The target is an LLM class flavin-dependent oxidoreductase from Clostridia, and the sequence used here may be just one domain of it. The site is an exposed strand and the helices beside it.

Target sequence: MTIKDEIKAKIISKGWTIKDVAAELEKRYNSSYSPENLSNKLRRGTIKYQEVKDIADIIGYKIEWIKKQ

Starting nanobody (VHH): QVQLQESGGGLVAAGGSLRLSCAASGNSISDYLLGWYRQAPGKERELVASIAPDGFTDYADSVKGRFTISRDNAKNTVYLAMASLKPEDTAVYYCAALEDPTLVLVDEPTSNFDYWGQGTQVTVSS

The predicted pose of the binder on its target:
Amino acid sequence: MTIKDEIKAKIISKGWTIKDVAAELEKRYNSSYSPENLSNKLRRGTIKYQEVKDIADIIGYKIEWIKKQ
Amino acid sequence: QVQLQESGGGLVAAGGSLRLSCAASGNSISDYLLGWYRQAPGKERELVASIAPDGFTDYADSVKGRFTISRDNAKNTVYLAMASLKPEDTAVYYCAALEDPTLVLVDEPTSNFDYWGQGTQVTVSS
């Protein structure tokens, strides 16, 4: 499971909606960030690592490098 | 196993530039996360910059826009180009490596690099 797959699952499990996460990203980036755009990036795996880092912070996680099991 | 050896440290005037090198031996660095840490006297060691195998880079806020991490897998070497140096950048700089890295979500982060160099002193005079 990649971090991009993991963040998608964690958004749901922490009780966030894509709409609300996109709204928080819009505030952080001071630019438009639609829920559809976010949903497509998550589904296609085209989301950037910086975006994953920001989403993690929004929903109450941090990202960390570890040795692969 | 990988062994790391830093070089390129020294005394430099504020506003100046310096390039640190970290030569790796014993294994190829192509699949390693590589990082530069620094530790000033009486302070905790802090991450300055890191570069993942896929080229993703991350920087401490205090060095963004001034420092650049890069790697040359053919030379088995990682670099830290430091520009616009400030006295606050004075520290021992350490090269570090993490084998086979993956990025995960955590509740409480723990930083674990497996391999460390001996460090090189950077002194920025005011």

Both chains are numbered sequentially, without an antibody numbering scheme. All structures and binding outcomes here come from prediction, not measurement.

At the start, the nanobody's CDR3 loop runs along the target strand, pairing its backbone with Lys62, Glu64 and Ile66. All three CDRs touch target Trp65. Each mutant alters the nanobody and is compared with the incumbent, the best design so far.

## Mutant 1

Q: What do p.Pro101Arg and p.Thr102Asp do in CDR3?

A: The mutant is predicted to bind far more weakly, with no reliable pose. Pro101 rests on target Trp65, and Thr102 lies against target Ile66 and Lys68. Charged replacements may suit these largely nonpolar contacts poorly.

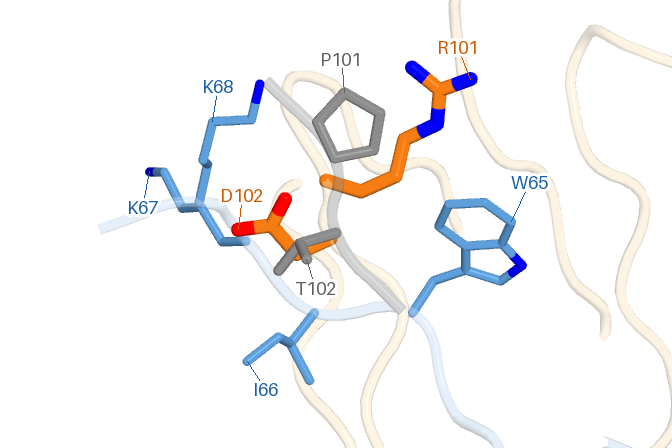
p.Pro101Arg and p.Thr102Asp near target Trp65 and Ile66, with old side chains gray, new ones orange and target residues blue. The close-ups each come from a single predicted structure, whose polar contacts are dashed; a bond that most other predictions lack is treated as absent in the text.

## Mutant 2

Q: How do the CDR3 mutations p.Leu103Ile and p.Leu105Gly fare?

A: This is a much poorer predicted binder, and its placement is uncertain. The two leucines cover a mostly hydrophobic surface, including target Ile3, Ile7, Tyr49 and Tyr61. Glycine removes one side chain entirely, while isoleucine reshapes the other.

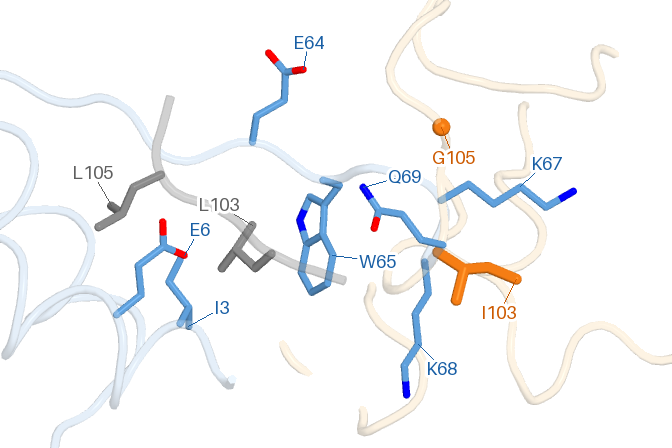
p.Leu103Ile and p.Leu105Gly, overlaid on the incumbent's pose, near target Ile3 and Trp65.

## Mutant 3

Q: What about p.Leu103His and p.Leu105Ser at the same positions?

A: The mutant is predicted to bind far worse and has no dependable pose. Both replacements are polar, and probably cover the target's isoleucines and tyrosines less well than leucine does.

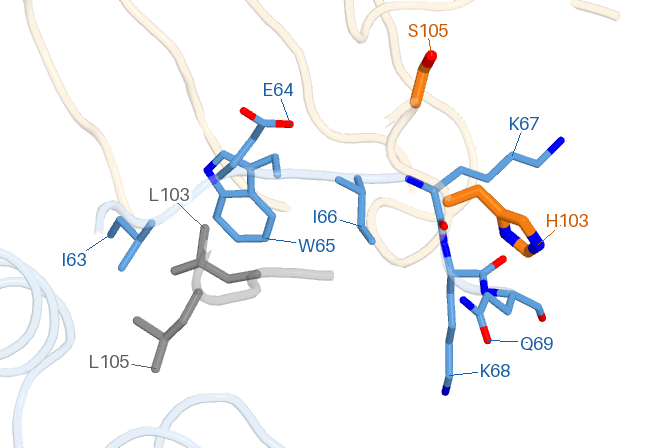
p.Leu103His and p.Leu105Ser, overlaid on the incumbent's pose, near target Ile63 and Trp65.

## Mutant 4

Q: What follows from p.Asp100Asn and p.Leu103Pro in CDR3?

A: The mutant is predicted to bind more tightly and becomes the incumbent. Asn100 keeps the backbone hydrogen bond to target Lys68. Pro103 still meets target Ile3, Tyr49 and Trp65, but gives up Ile63 and Glu64. Proline may stiffen the loop in a useful shape, though either mutation could be responsible.

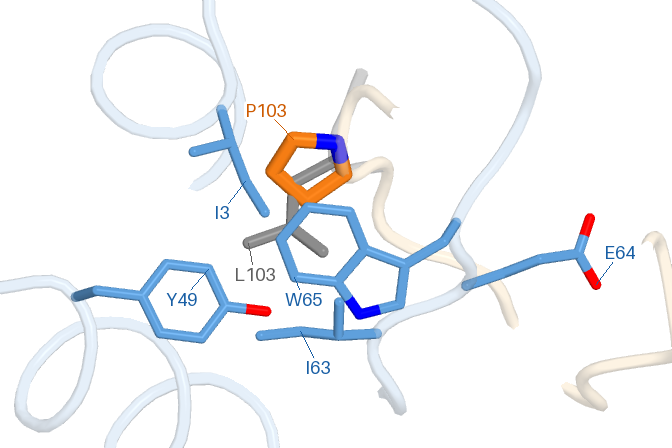
p.Leu103Pro beside target Ile3, Tyr49 and Trp65.

## Mutant 5

Q: How do p.Val104Ala and p.Leu105Trp affect CDR3?

A: The mutant is expected to be a weaker binder. Ala104 keeps its backbone bond to target Glu64 but no longer packs against that residue. Trp105 reaches target Val52 and Ala56, while Pro103 loses target Ile3 and Glu99 loses its salt bridge to target Lys67. The larger ring may shift the loop.

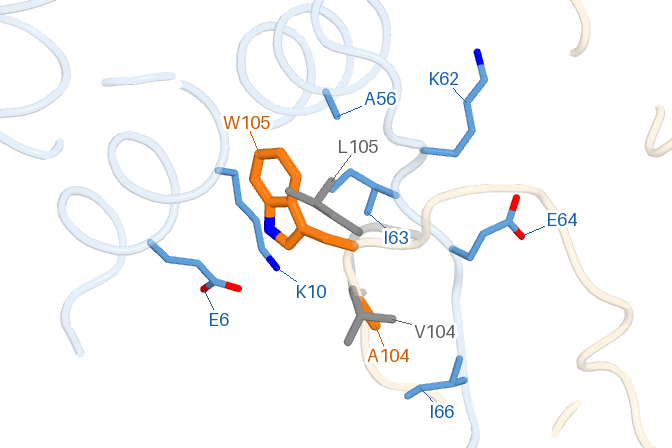
p.Val104Ala and p.Leu105Trp among target Glu6, Ala56 and Glu64.

## Mutant 6

Q: What comes of p.Leu33Phe in CDR1 with p.Phe56His in CDR2?

A: This is a better predicted binder, and the new incumbent. Phe33 keeps the contact with target Trp65, perhaps with a better aromatic fit. His56 stays on target Tyr49 but leaves Gln50. Elsewhere, Asp114 gains a salt bridge to target Lys67, and Ser111 replaces Asn112 in bonding to target Glu64. The two mutations' shares cannot be separated.

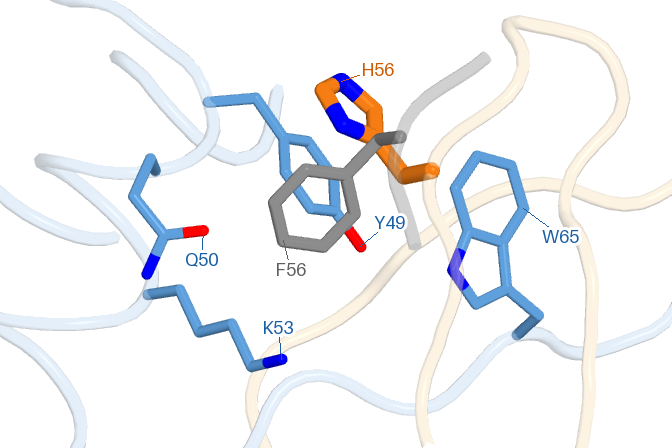
p.Phe56His near target Tyr49 and Gln50.

## Mutant 7

Q: What happens with p.Asp58Lys in CDR2 and p.Val106Leu in CDR3?

A: The pair is predicted to be harmless but no real help, so the incumbent stays. Reversing the charge at 58 trades a salt bridge with target Lys53 for one with target Glu64. Leu106 keeps valine's contacts, including the backbone bond to target Lys62. The new bridge may offset the backbone bonds that Thr110 and Ser111 lose to target Glu64.

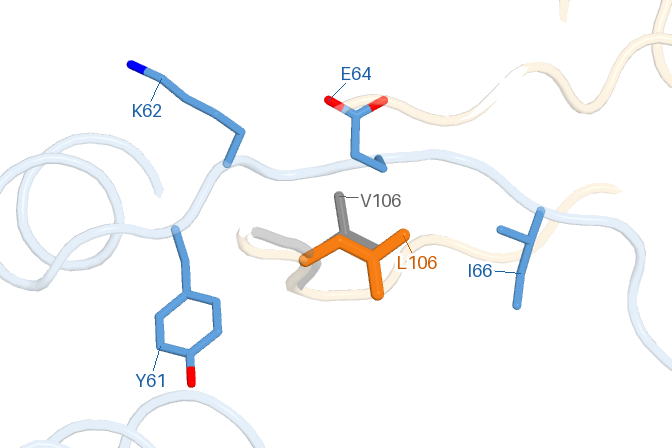
p.Val106Leu near target Lys62 and Glu64.

## Mutant 8

Q: How does p.Ala52Ser in CDR2 fare with p.Leu98Trp and p.Val106Ala in CDR3?

A: The mutant is predicted to bind much more weakly, without a trustworthy pose. Ala52 and Leu98 both touch target Trp65, where a second tryptophan might crowd the fit. Alanine at 106 also offers less to pack against target Glu64.

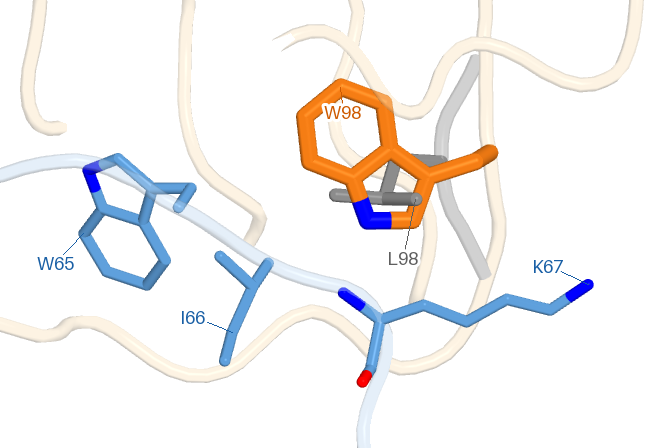
p.Leu98Trp near target Trp65, Ile66 and Lys67.

## Mutant 9

Q: What do p.Leu105Glu and p.Asp114Tyr do in CDR3?

A: They are predicted to be very harmful, leaving the pose unresolved. Glutamate would put a negative charge beside target Ile7, Ile63 and the acidic Glu6. Tyrosine cannot form Asp114's salt bridge to target Lys67.

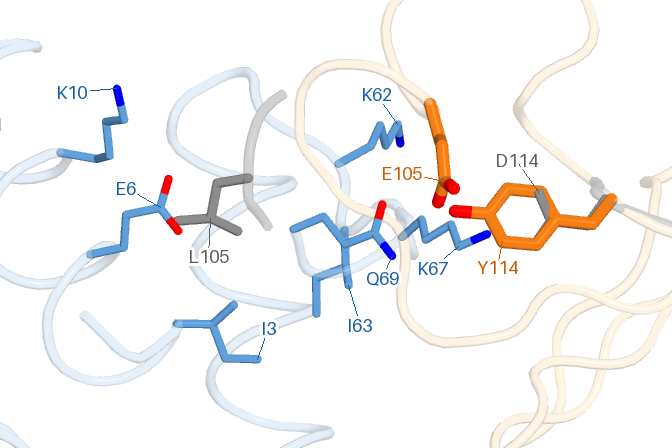
p.Leu105Glu and p.Asp114Tyr, overlaid on the incumbent's pose, near target Glu6 and Lys67.

## Mutant 10

Q: What results from p.His56Phe in CDR2 and p.Thr102Val in CDR3?

A: The mutant is predicted to bind worse. Both residues keep their contacts, Phe56 with target Tyr49 and Val102 with target Ile66 and Lys68, so these do not explain the drop. Elsewhere, Leu105 loses target Ile63, and Ser111 its bond to target Glu64.

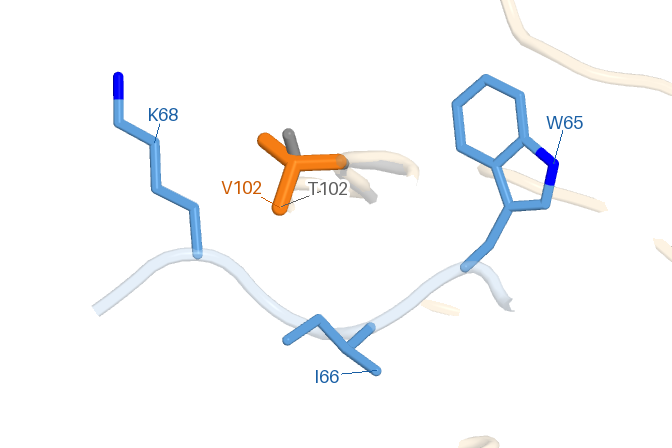
p.Thr102Val beside target Ile66 and Lys68.

## Mutant 11

Q: How does p.Asp54Gly in CDR2 combine with p.Asp107Glu and p.Asn112Lys in CDR3?

A: The mutant is expected to be a stronger binder and takes over as incumbent. Glu107 stays against target Tyr61 and adds a salt bridge to target Lys14, plausibly through its longer reach. Asp54 only grazed target Trp65, and neither Gly54 nor Lys112 makes a lasting contact. The bridge is the likeliest explanation, but it is not tested alone.

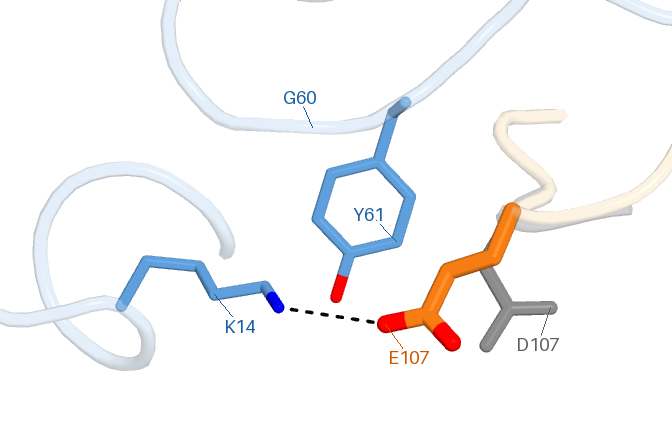
p.Asp107Glu near target Lys14 and Tyr61.

## Mutant 12

Q: What about p.Ala52Ser and p.Asp58Asn in CDR2, plus p.Ser111Arg in CDR3?

A: The mutant is predicted to bind about as well, and the incumbent remains. Ser52 still meets target Trp65, Asn58 hydrogen-bonds to target Lys53 in place of the salt bridge, and Arg111 only brushes target Glu64. Serine's tolerance here suggests that mutant 8 suffered from its CDR3 mutations.

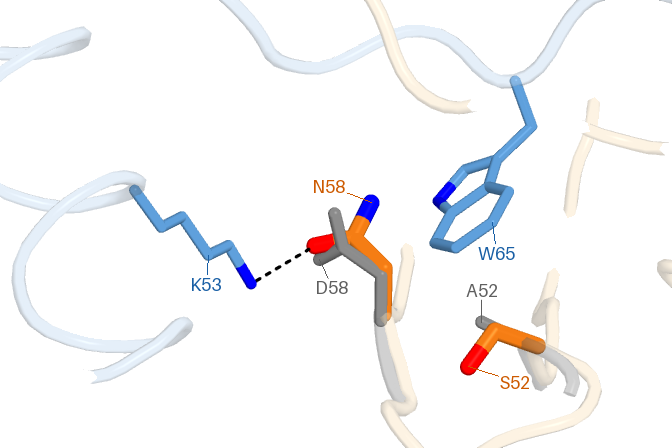
p.Ala52Ser and p.Asp58Asn near target Trp65 and Lys53.

## Mutant 13

Q: What do p.Ser30Arg in CDR1 and p.Val104Ile in CDR3 change?

A: Predicted binding is about the same, so neither is kept. Position 30 has no stable target contact with either residue. Ile104 packs less on target Glu64 but keeps the backbone bond to it and the contact with target Ile66. Like valine, isoleucine is beta-branched and suits a strand.

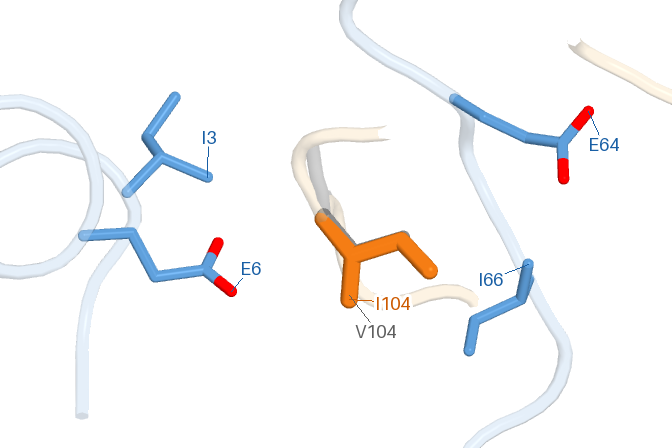
p.Val104Ile beside target Glu64 and Ile66.

## Mutant 14

Q: How do p.Pro101Leu and p.Leu105Met fare in CDR3?

A: The mutant is expected to be a far weaker binder, with no convincing pose. Both replacements are hydrophobic, so nonpolar character alone seems insufficient. Proline's ring on target Trp65, or leucine's branched shape against target Ile7 and Tyr61, may matter.

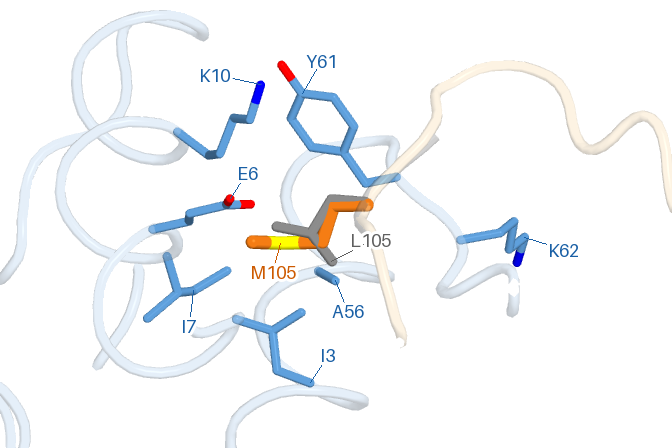
p.Leu105Met near target Glu6, Ile7 and Tyr61.

## Mutant 15

Q: What follows from p.Pro101Trp, p.Val104Trp and p.Thr110Lys in CDR3?

A: Together they are predicted to be severely harmful, and no clear pose emerges. Two bulky rings replace compact residues lying on target Trp65 and Ile66, which may obstruct strand pairing. Lysine also removes the hydroxyl with which Thr110 can bond to target Glu64.

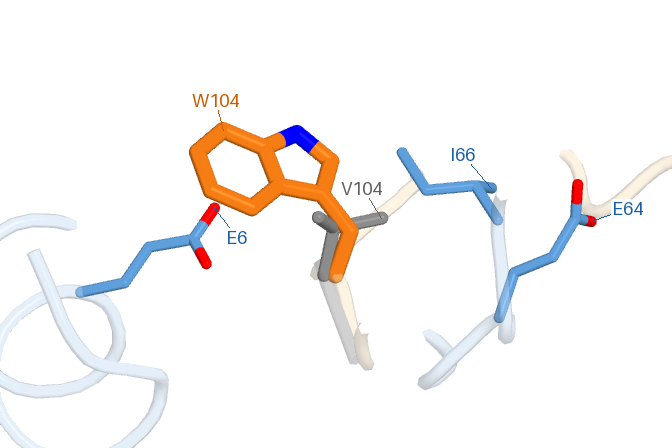
p.Val104Trp near target Glu64 and Ile66.

## Mutant 16

Q: What happens with p.Pro103Phe and p.Leu105Tyr in CDR3?

A: The mutant is predicted to bind much worse and cannot be placed with confidence. Pro103 fits against target Ile3 and Trp65, and Leu105 against target Ile7 and Tyr61. Two aromatic rings may not fit without moving the loop.

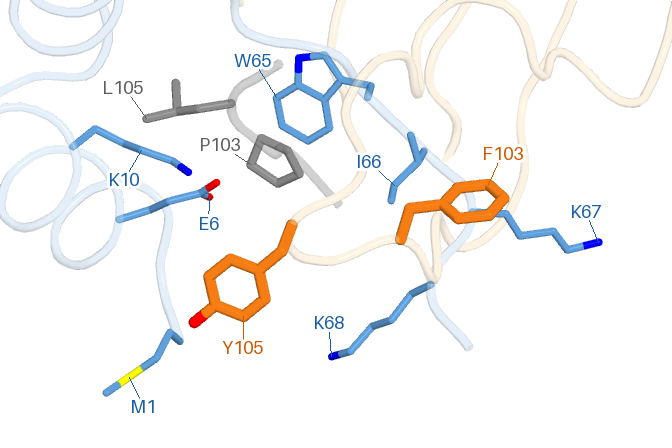
p.Pro103Phe and p.Leu105Tyr, overlaid on the incumbent's pose, near target Glu6 and Trp65.

## Mutant 17

Q: What do p.Pro103Tyr and p.Ser111Ile do in CDR3?

A: This is a far poorer predicted binder. Tyr103 adds target Tyr49 and Ile63 to proline's contacts, but Leu105 loses that same Ile63, and Val104 stops packing on target Glu64. Ile111 lacks serine's backbone bond to target Glu64. Wider contact at one position may come at its neighbours' expense.

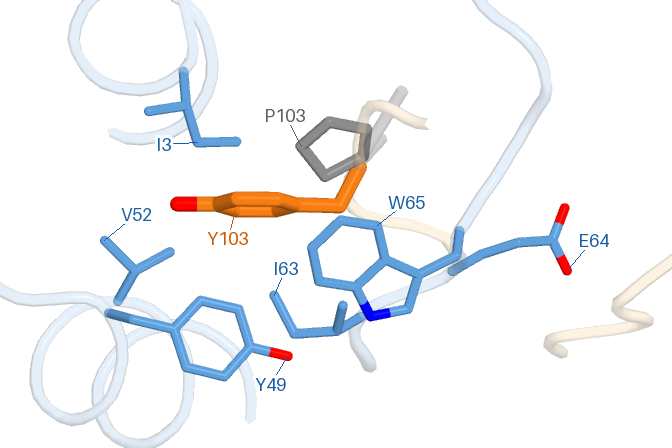
p.Pro103Tyr among target Ile3, Tyr49, Ile63 and Trp65.

## Mutant 18

Q: How do p.Pro103Leu and p.Leu105Asp fare in CDR3?

A: The mutant is predicted to bind far more weakly, and its pose is doubtful. Leu103 is accommodated in the starting design, so suspicion falls on Asp105, which would bring a charge to target Ile7 and Ile63, close to target Glu6.

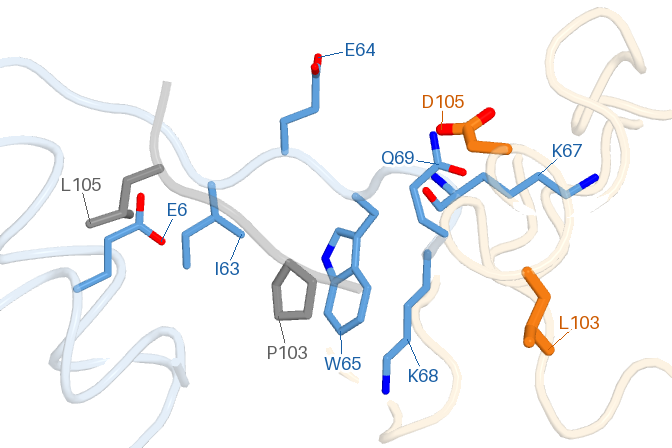
p.Pro103Leu and p.Leu105Asp, overlaid on the incumbent's pose, near target Glu6 and Trp65.

## Mutant 19

Q: What comes of p.Pro101Leu, p.Thr102Ile and p.Pro109Arg in CDR3?

A: The mutant is expected to be a much weaker binder, with no settled pose. Losing both prolines may loosen the loop, and Arg109 would face the like-charged target Lys62. Isoleucine also adds bulk where Thr102 pairs with target Ile66.

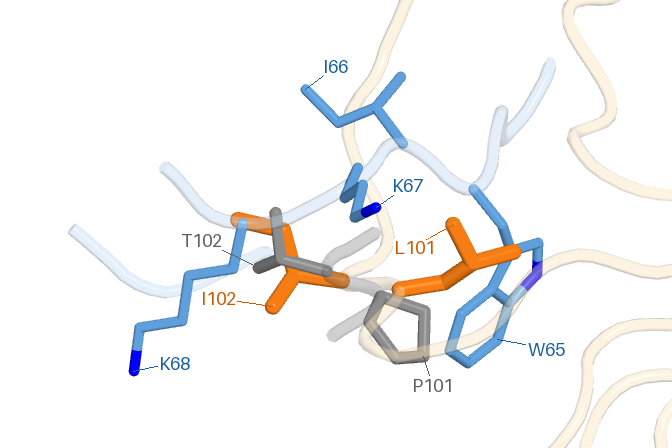
p.Pro101Leu and p.Thr102Ile near target Trp65 and Ile66.

## The resulting design

The best design is mutant 11, predicted to bind far better than the starting nanobody, with a confidently modelled interface. It carries p.Leu33Phe, p.Asp54Gly, p.Phe56His, p.Asp100Asn, p.Leu103Pro, p.Asp107Glu and p.Asn112Lys.

Final sequence: QVQLQESGGGLVAAGGSLRLSCAASGNSISDYFLGWYRQAPGKERELVASIAPGGHTDYADSVKGRFTISRDNAKNTVYLAMASLKPEDTAVYYCAALENPTPVLVEEPTSKFDYWGQGTQVTVSS

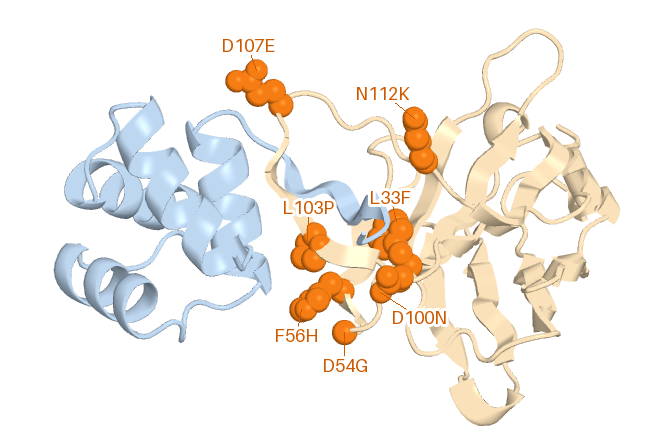
The final complex, with the target pale blue, the nanobody pale orange and side chains that differ from the start as orange spheres.

## What the target wants

The predictions favor a CDR3 that pairs with the target strand, with nanobody residues 100, 102, 104 and 106 bonding backbone to backbone with target Lys68, Ile66, Glu64 and Lys62. Threonine at 102 and medium-sized aliphatic residues at 104 and 106 suit this stretch.

They also favor close nonpolar packing: Phe33, Leu98, Pro101 and Pro103 around target Trp65, and Leu105 against target Ile7, Tyr61 and Ile63. Every mutant replacing Pro101 or Leu105 is predicted to bind worse, although each carries other mutations too.

At the rim, the favored design sets Glu107 against target Lys14, Asp114 against target Lys67 and His56 against target Tyr49, with Thr110 bonding to target Glu64. Positions 30 and 58 appear more forgiving.

The predictions argue against charged or very small residues at 105, aromatic bulk at 101 and 103 to 105, and extra contacts that disturb the fit of the neighbouring loop.